Q: What surface does this minibinder cover on its target, a response regulator transcription factor from Eggerthella sinensis?

Target, possibly a single domain: EAPEDAARRLSQSIVARCDEIAAAYALSPRETEVFMLLAQGRTCSFVQEELVLAESTVKTHMSHIYGKLGVSGRQEMMDLLFGESKEKTGA

Starting binder: PSEEEKEKERLKKEIEELERIMYEKFGVPISEEVRRIIKQPGGIEVLKWLIREMKKEIEKLERRQ

Here is the predicted structure of the unmutated complex.
Amino acid sequence: EAPEDAARRLSQSIVARCDEIAAAYALSPRETEVFMLLAQGRTCSFVQEELVLAESTVKTHMSHIYGKLGVSGRQEMMDLLFGESKEKTGA
Amino acid sequence: PSEEEKEKERLKKEIEELERIMYEKFGVPISEEVRRIIKQPGGIEVLKWLIREMKKEIEKLERRQ
């Protein structure tokens, strides 16, 4: 097994976790796009440029994402994604 | 410096040590995504998660060696 495959496994674990949460909390496709970039450590400015969205639009998506996840901001969102075992799957 | 800031610095040093082990011993570099997550103004929980994942990966690599 190549070392490069092991390196990508850690990175892919992050992406897979993000996908899992987006599906579990029923984020819309647009919300998912914004969420995925933020969860991978991208800034709000990067999201605006990458998705060609106005700042107010990105902030609106962020607010909706936080609401669906049951968190109050980015720090809590990151804790939900990567923190220990307090996961709640809202079915 | 606050208690949280000291803990965050300690965790970052631990991540650097784990990264060094992964790279030097197994040839496994940290990806850009992981580096960005480390730099977020996020919480200590993100760093703790990363440490747990890196330790798991090192354990897997050692068992295959």
């Amino acid at each position: 097994e190549a070392p490069e495959d092991a390196a990508r496994r850690l990175s892919q674990s992050i992406v897979a976790r993000c996908d899992e949460i987006a599906a579990a909390y029923a984020l819309s496709p647009r919300e998912t796009e914004v969420f995925m970039l933020l969860a991978q450590g991208r800034t709000c400015s990067f999201v605006q440029e990458e998705l060609v969205l106005a700042e107010s639009t990105v902030k609106t998506h962020m607010s909706h994402i936080y609401g669906k996840l049951g968190v109050s901001g980015r720090q809590e969102m990151m804790d939900l994604l990567f923190g220990e075992s307090k996961e709640k799957t809202g079915a | 410096p606050s208690e949280e800031e000291k803990e965050k610095e300690r965790l970052k040093k631990e991540i650097e040590e784990l990264e060094r082990i992964m790279y030097e011993k197994f040839g496994v570099p940290i990806s850009e995504e992981v580096r960005r997550i480390i730099k977020q103004p996020g919480g200590i929980e993100v760093l703790k998660w990363l440490i747990r994942e890196m330790k798991k990966e090192i354990e897997k690599l050692e068992r295959r060696q």

A: It covers a mostly helical surface where nonpolar side chains lie among polar and charged ones. All structures here are computer models, and the effects on binding are predicted from them, not measured.

Q: What does Ser31Pro do in the binder's loop?

A: It is expected to help, and this design becomes the template for further mutations. The starting binder has no reliable placement, whereas Pro31 rests against the target's Ala7 and Leu10. Proline may stiffen the loop while supplying a nonpolar surface.

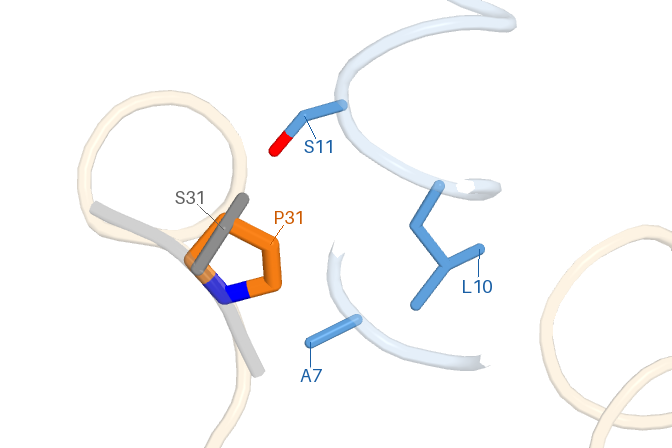
Ser31Pro, with the old side chain gray, the new one orange, and target Ala7, Leu10 and Ser11 blue. Here and below, any dashes link polar atoms that lie close in one sampled model; the description keeps to bonds found in a majority of the models.

Q: And Glu45Pro, in helix 3?

A: Little change is expected, so the template stays. Proline still touches target Asp79, but a backbone hydrogen bond to it and contact with target Gly83 disappear, as does binder Arg52's salt bridge to target Glu84. These interactions seem dispensable.

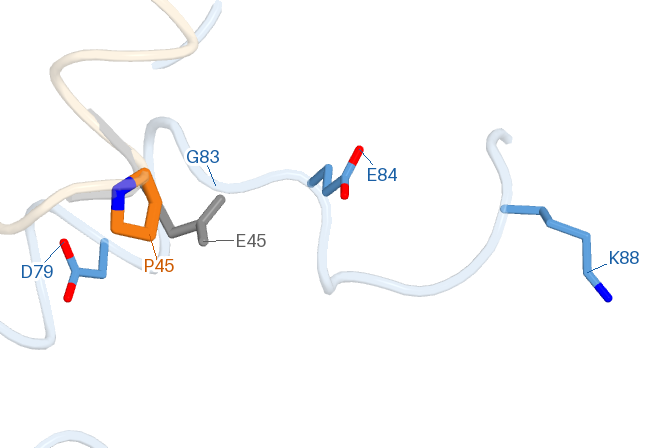
Glu45Pro beside target Asp79, Gly83 and Glu84.

Q: What about Arg36Glu and Gln40Ser in helix 2, with Glu57Thr in helix 3?

A: This trial is expected to hurt badly and is dropped. In the template, Arg36 hydrogen-bonds to the target's Gln40 backbone, binder Gln40 touches target Gly41, and Glu57 forms a salt bridge with target Arg9. The mutant cannot be placed reliably, even though Glu36 might seem a better charge match for target Arg42.

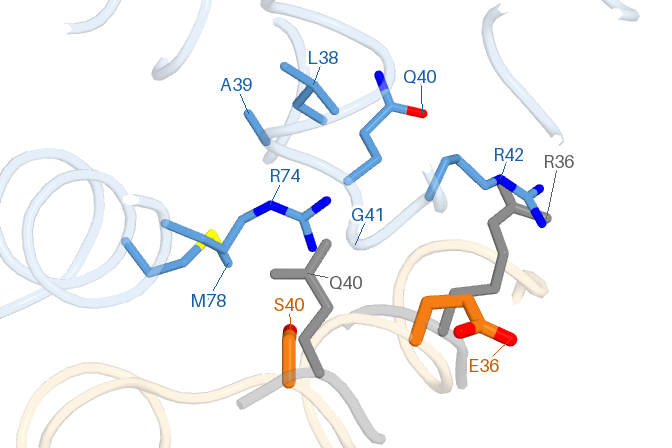
Arg36Glu and Gln40Ser near target Gln40, Gly41 and Arg42.

Q: How do Met22Asn in helix 1 and Glu53Phe and Leu61Ile in helix 3 fare?

A: They are expected to hurt, so none is kept. Phe53 lies against target Arg9 and Leu10, but binder Glu57 stops packing there, perhaps crowded out. Asn22 loses a faint contact with target Leu10, and Ile61 gives up leucine's contacts with target Pro3 and Ala6.

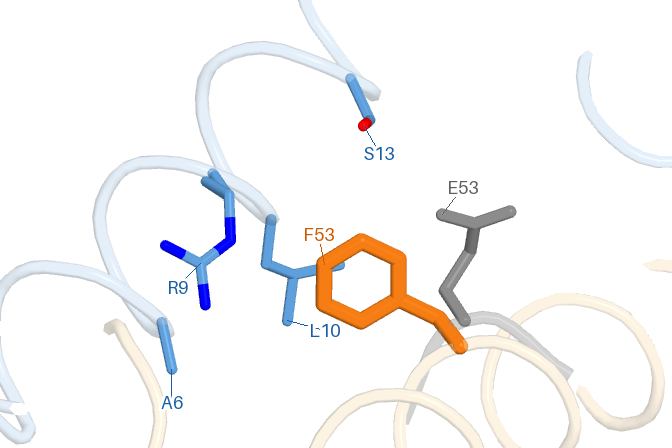
Glu53Phe near target Arg9, Leu10 and Ser13.

Q: Suppose Pro41Phe in helix 2 comes with Glu45Pro and Glu53Ile?

A: That combination is expected to help, and all three enter the template. Where Pro41 only grazes target Gln75, Phe41 lies against the target's Arg74, Gln75 and Met78, with a backbone hydrogen bond to Gln75. Ile53 and binder Met22 settle onto target Leu10. Since Glu45Pro alone changes little, the added nonpolar packing is a plausible explanation.

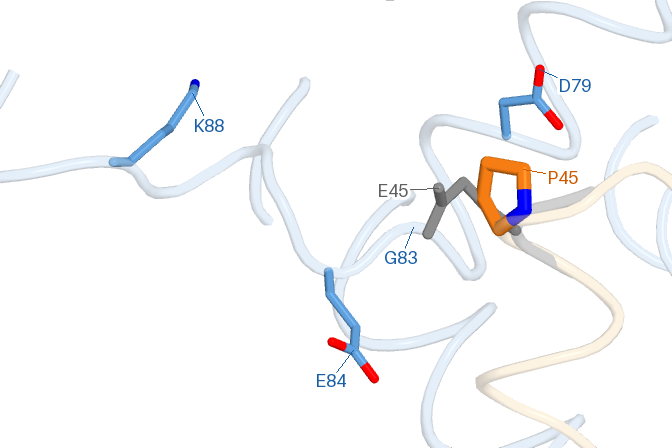
Glu45Pro with target Asp79, Gly83, Glu84 and Lys88.

Q: What follows from Gly43Ser in a loop and Trp49Phe in helix 3?

A: The pair is expected to help and is carried forward. Serine's hydroxyl offers something glycine lacks, and Ser43 hydrogen-bonds to target Gln75 and Asp79. The smaller Phe49 keeps target Phe82 while letting go of Ser13, Ile14 and Arg17, and binder Ile53 now reaches that serine. Neither mutation can be credited alone.

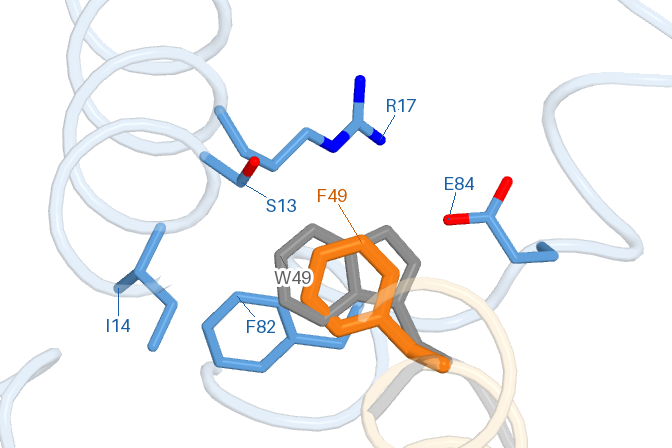
Trp49Phe among target Ser13, Ile14, Arg17 and Phe82.

Q: And Ile37Thr and Gln40His in helix 2, plus Arg64His in helix 3?

A: They are expected to hurt greatly, and the template stands. Ile37 packs against target Gln40 and Met78, which the smaller, more polar threonine only brushes. His40 loses a hydrogen bond to the target's Gly41 backbone, while His64 still bonds to target Glu1, suggesting that the damage lies in helix 2.

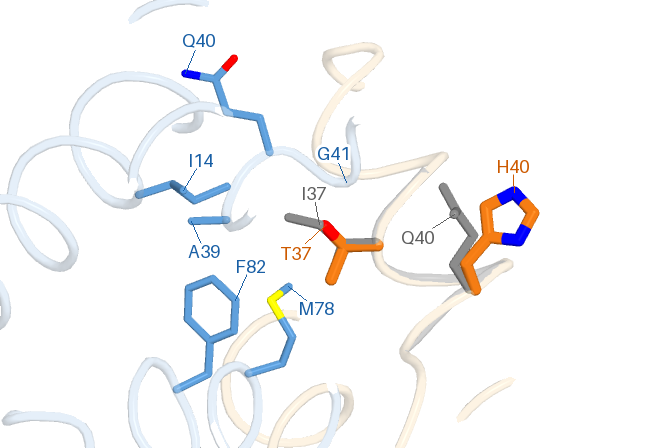
Ile37Thr and Gln40His near target Gln40, Gly41 and Met78.

Q: What if the reversions Pro31Ser and Ser43Gly accompany Lys60Glu in helix 3?

A: Together they are expected to hurt severely and are discarded. Glu60 could relieve repulsion between Lys60 and target Arg9, yet the binder no longer has a dependable placement. Removing both the proline's packing and the serine's hydrogen bonds may outweigh any such relief.

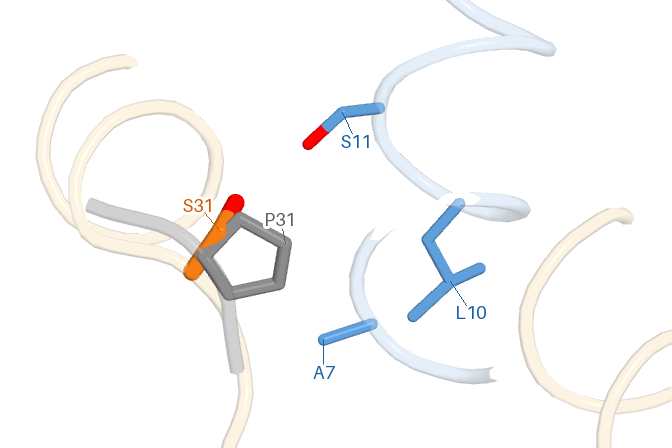
Pro31Ser beside target Ala7, Leu10 and Ser11.

Q: How about Glu3Pro in helix 1, Pro29Glu in a loop, and Lys60Arg?

A: These are expected to help, and the template takes all three. Arg60 packs against target Arg9 despite their shared charge, as flat arginine groups can. Position 3 stays off the interface and position 29 still just skims target Ala7, so contacts say little about their roles.

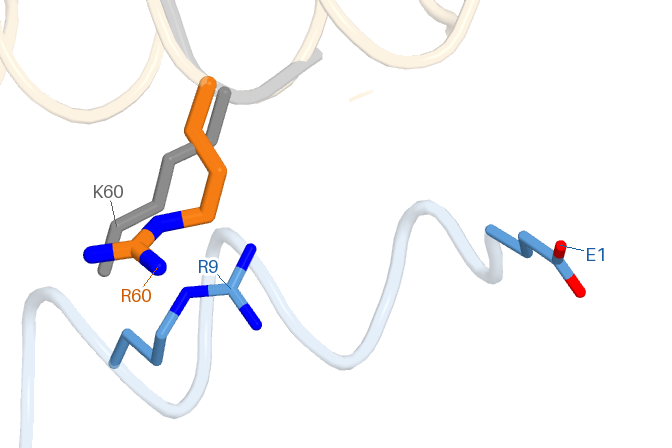
Lys60Arg near target Glu1 and Arg9.

Q: What comes of Pro31Ser with Val46Asn, Phe49Tyr and Arg60Asn in helix 3?

A: The set is expected to hurt considerably and is left behind. Val46 sits against target Met78 and Phe82; Asn46 instead hydrogen-bonds to their backbones and to target Gln75 and Asp79. Such bonds may not repay the cost of pulling an amide out of water. Tyr49 still meets target Phe82, but Ser31 and Asn60 lose steady contact, so the blame cannot be assigned to one site.

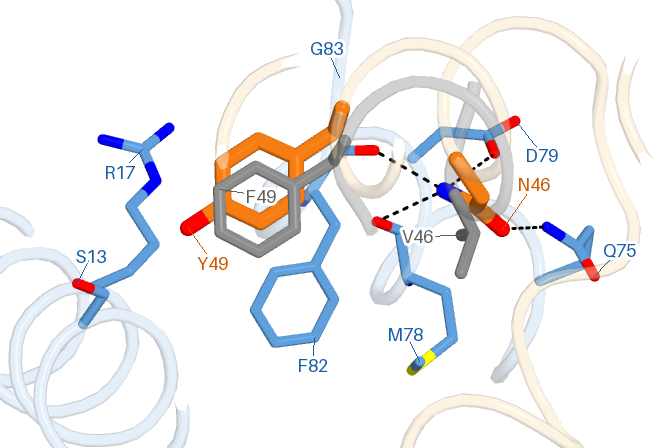
Val46Asn and Phe49Tyr near target Gln75, Met78, Asp79 and Phe82.

Q: And Ile44Val, in helix 3?

A: It is expected to make essentially no difference, and Ile44 stays. Neither side chain makes lasting contact with the target.

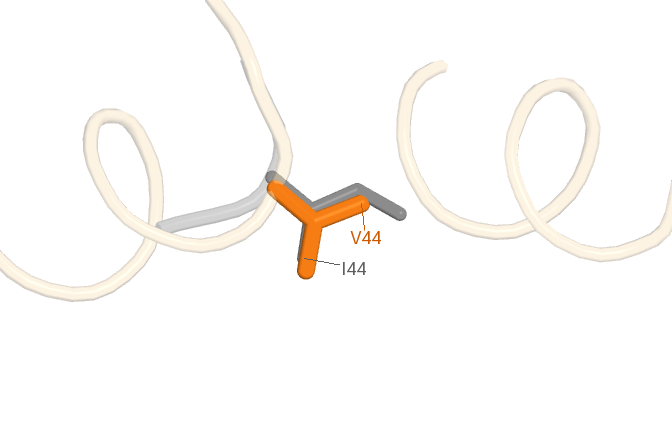
Ile44Val, with no target residue close enough to draw.

Q: What about Glu33Asp, Arg36Met and Phe41Arg in helix 2, with Phe49Tyr?

A: This trial is expected to hurt a great deal and is not kept. Asp33 preserves the hydrogen bond to target Ser11, and Tyr49 adds one to the target's Ser13 backbone. However, Met36 loses arginine's bond to target Gln40 and its packing against Arg42, while Arg41 puts positive charge beside target Arg74. Those two changes are the likelier liabilities.

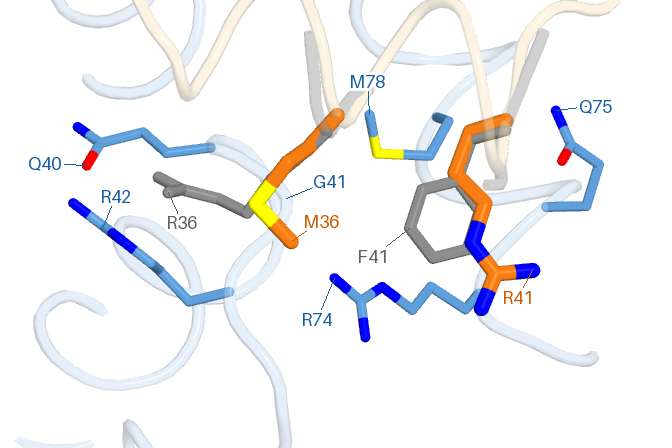
Phe41Arg and Arg36Met near target Gln40, Arg42, Arg74 and Met78.

Q: What does Val46His do alone?

A: By itself it is expected to hurt sharply, so valine remains. Histidine still touches target Met78 and Phe82, but binder Phe41 and Ser43 both lose their hydrogen bonds to target Gln75. The larger, more polar ring probably fits poorly and displaces its neighbours.

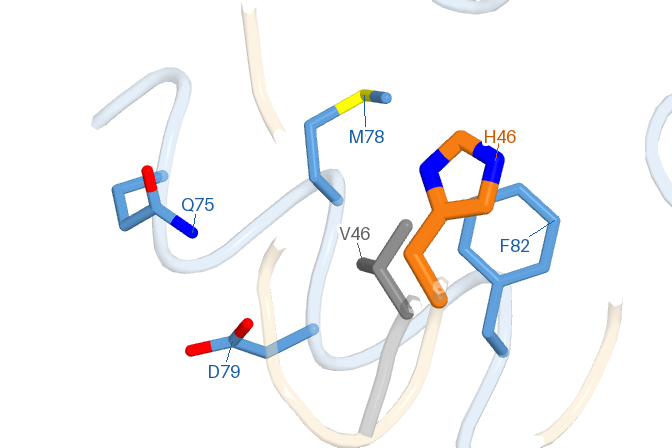
Val46His among target Gln75, Met78, Asp79 and Phe82.

Q: And Glu9Ala, Lys12Ala and Met22Leu in helix 1, with Val34Ile in helix 2?

A: As a group they are expected to help, and they join the template. Ile34, a carbon larger than valine, turns a glancing contact with target Ile14 into real packing, which may explain the gain. Leu22 eases away from target Leu10, and binder positions 9 and 12 have no steady target contact before or after.

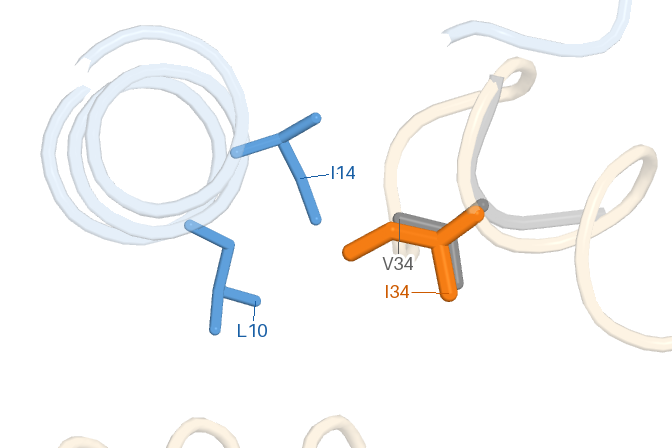
Val34Ile beside target Leu10 and Ile14.

Q: How does the loop mutation Gly27Met fare with Arg36Tyr and Phe49Trp?

A: The three are expected to hurt markedly and are set aside. Met27, like glycine, hardly reaches target Pro3. Tyr36 keeps the packing against target Gly41 and Arg42 but lacks the bond to the target's Gln40 backbone. Trp49 trades target Arg17 for Ser13, and binder Ile37 loses target Phe82, possibly because of tryptophan's bulk.

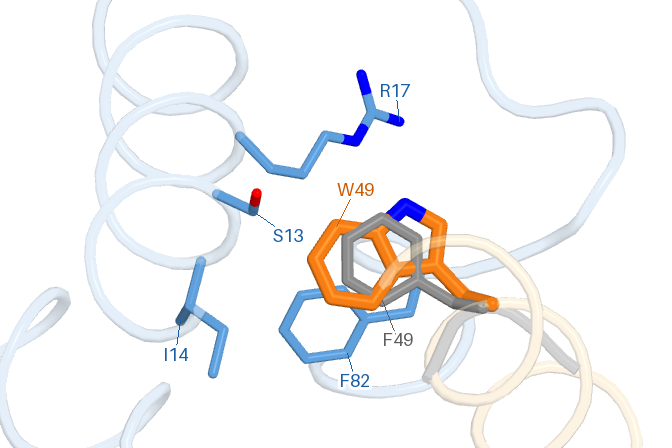
Phe49Trp among target Ser13, Ile14, Arg17 and Phe82.

Q: What about Phe41Asp?

A: It is expected to hurt, so Phe41 is retained. Aspartate gains a salt bridge with target Arg74 and keeps the backbone bond to target Gln75 and the contact with Met78, but no longer packs against Arg74 or Gln75. Broad coverage by the ring seems worth more than an opposite charge.

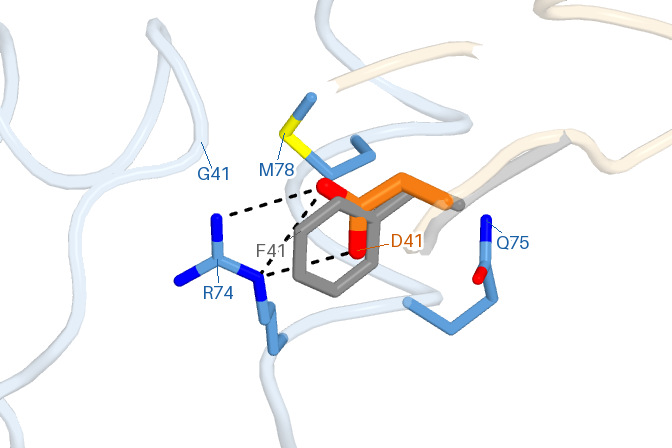
Phe41Asp near target Arg74, Gln75 and Met78.

Q: Which design comes out best overall?

A: The current template does, with a confidently modelled interface and far better predicted binding than the start. It carries Glu3Pro, Glu9Ala, Lys12Ala, Met22Leu, Pro29Glu, Ser31Pro, Val34Ile, Pro41Phe, Gly43Ser, Glu45Pro, Trp49Phe, Glu53Ile and Lys60Arg.

Its sequence: PSPEEKEKARLAKEIEELERILYEKFGVEIPEEIRRIIKQFGSIPVLKFLIRIMKKEIERLERRQ

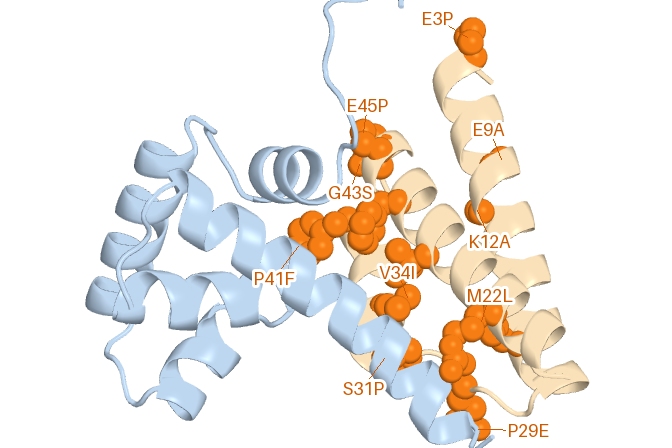
The final complex, with the target pale blue, the binder pale orange, and side chains that differ from the start as orange spheres.

Q: What does this target want from a binder?

A: The predictions favor nonpolar side chains of fitting size. Single mutations support proline at 31 against target Ala7 and Leu10, phenylalanine at 41 across target Arg74, Gln75 and Met78, and compact valine at 46 against target Met78 and Phe82. Grouped mutations suggest isoleucines at 34, 37 and 53 and phenylalanine at 49, together covering the target's Leu10, Ile14, Met78 and Phe82.

Around these, the favored design has polar partners: Glu33 for target Ser11, Arg36 for the target's Gln40 backbone, Ser43 for target Gln75 and Asp79, Glu57 for target Arg9, and Arg60 and Arg64 for target Glu1. The predictions argue against charge at 41, larger polar residues at 46 and, less directly, replacing Arg36 or Ile37 or enlarging Phe49. They also discourage giving up nonpolar packing merely to gain a hydrogen bond or salt bridge.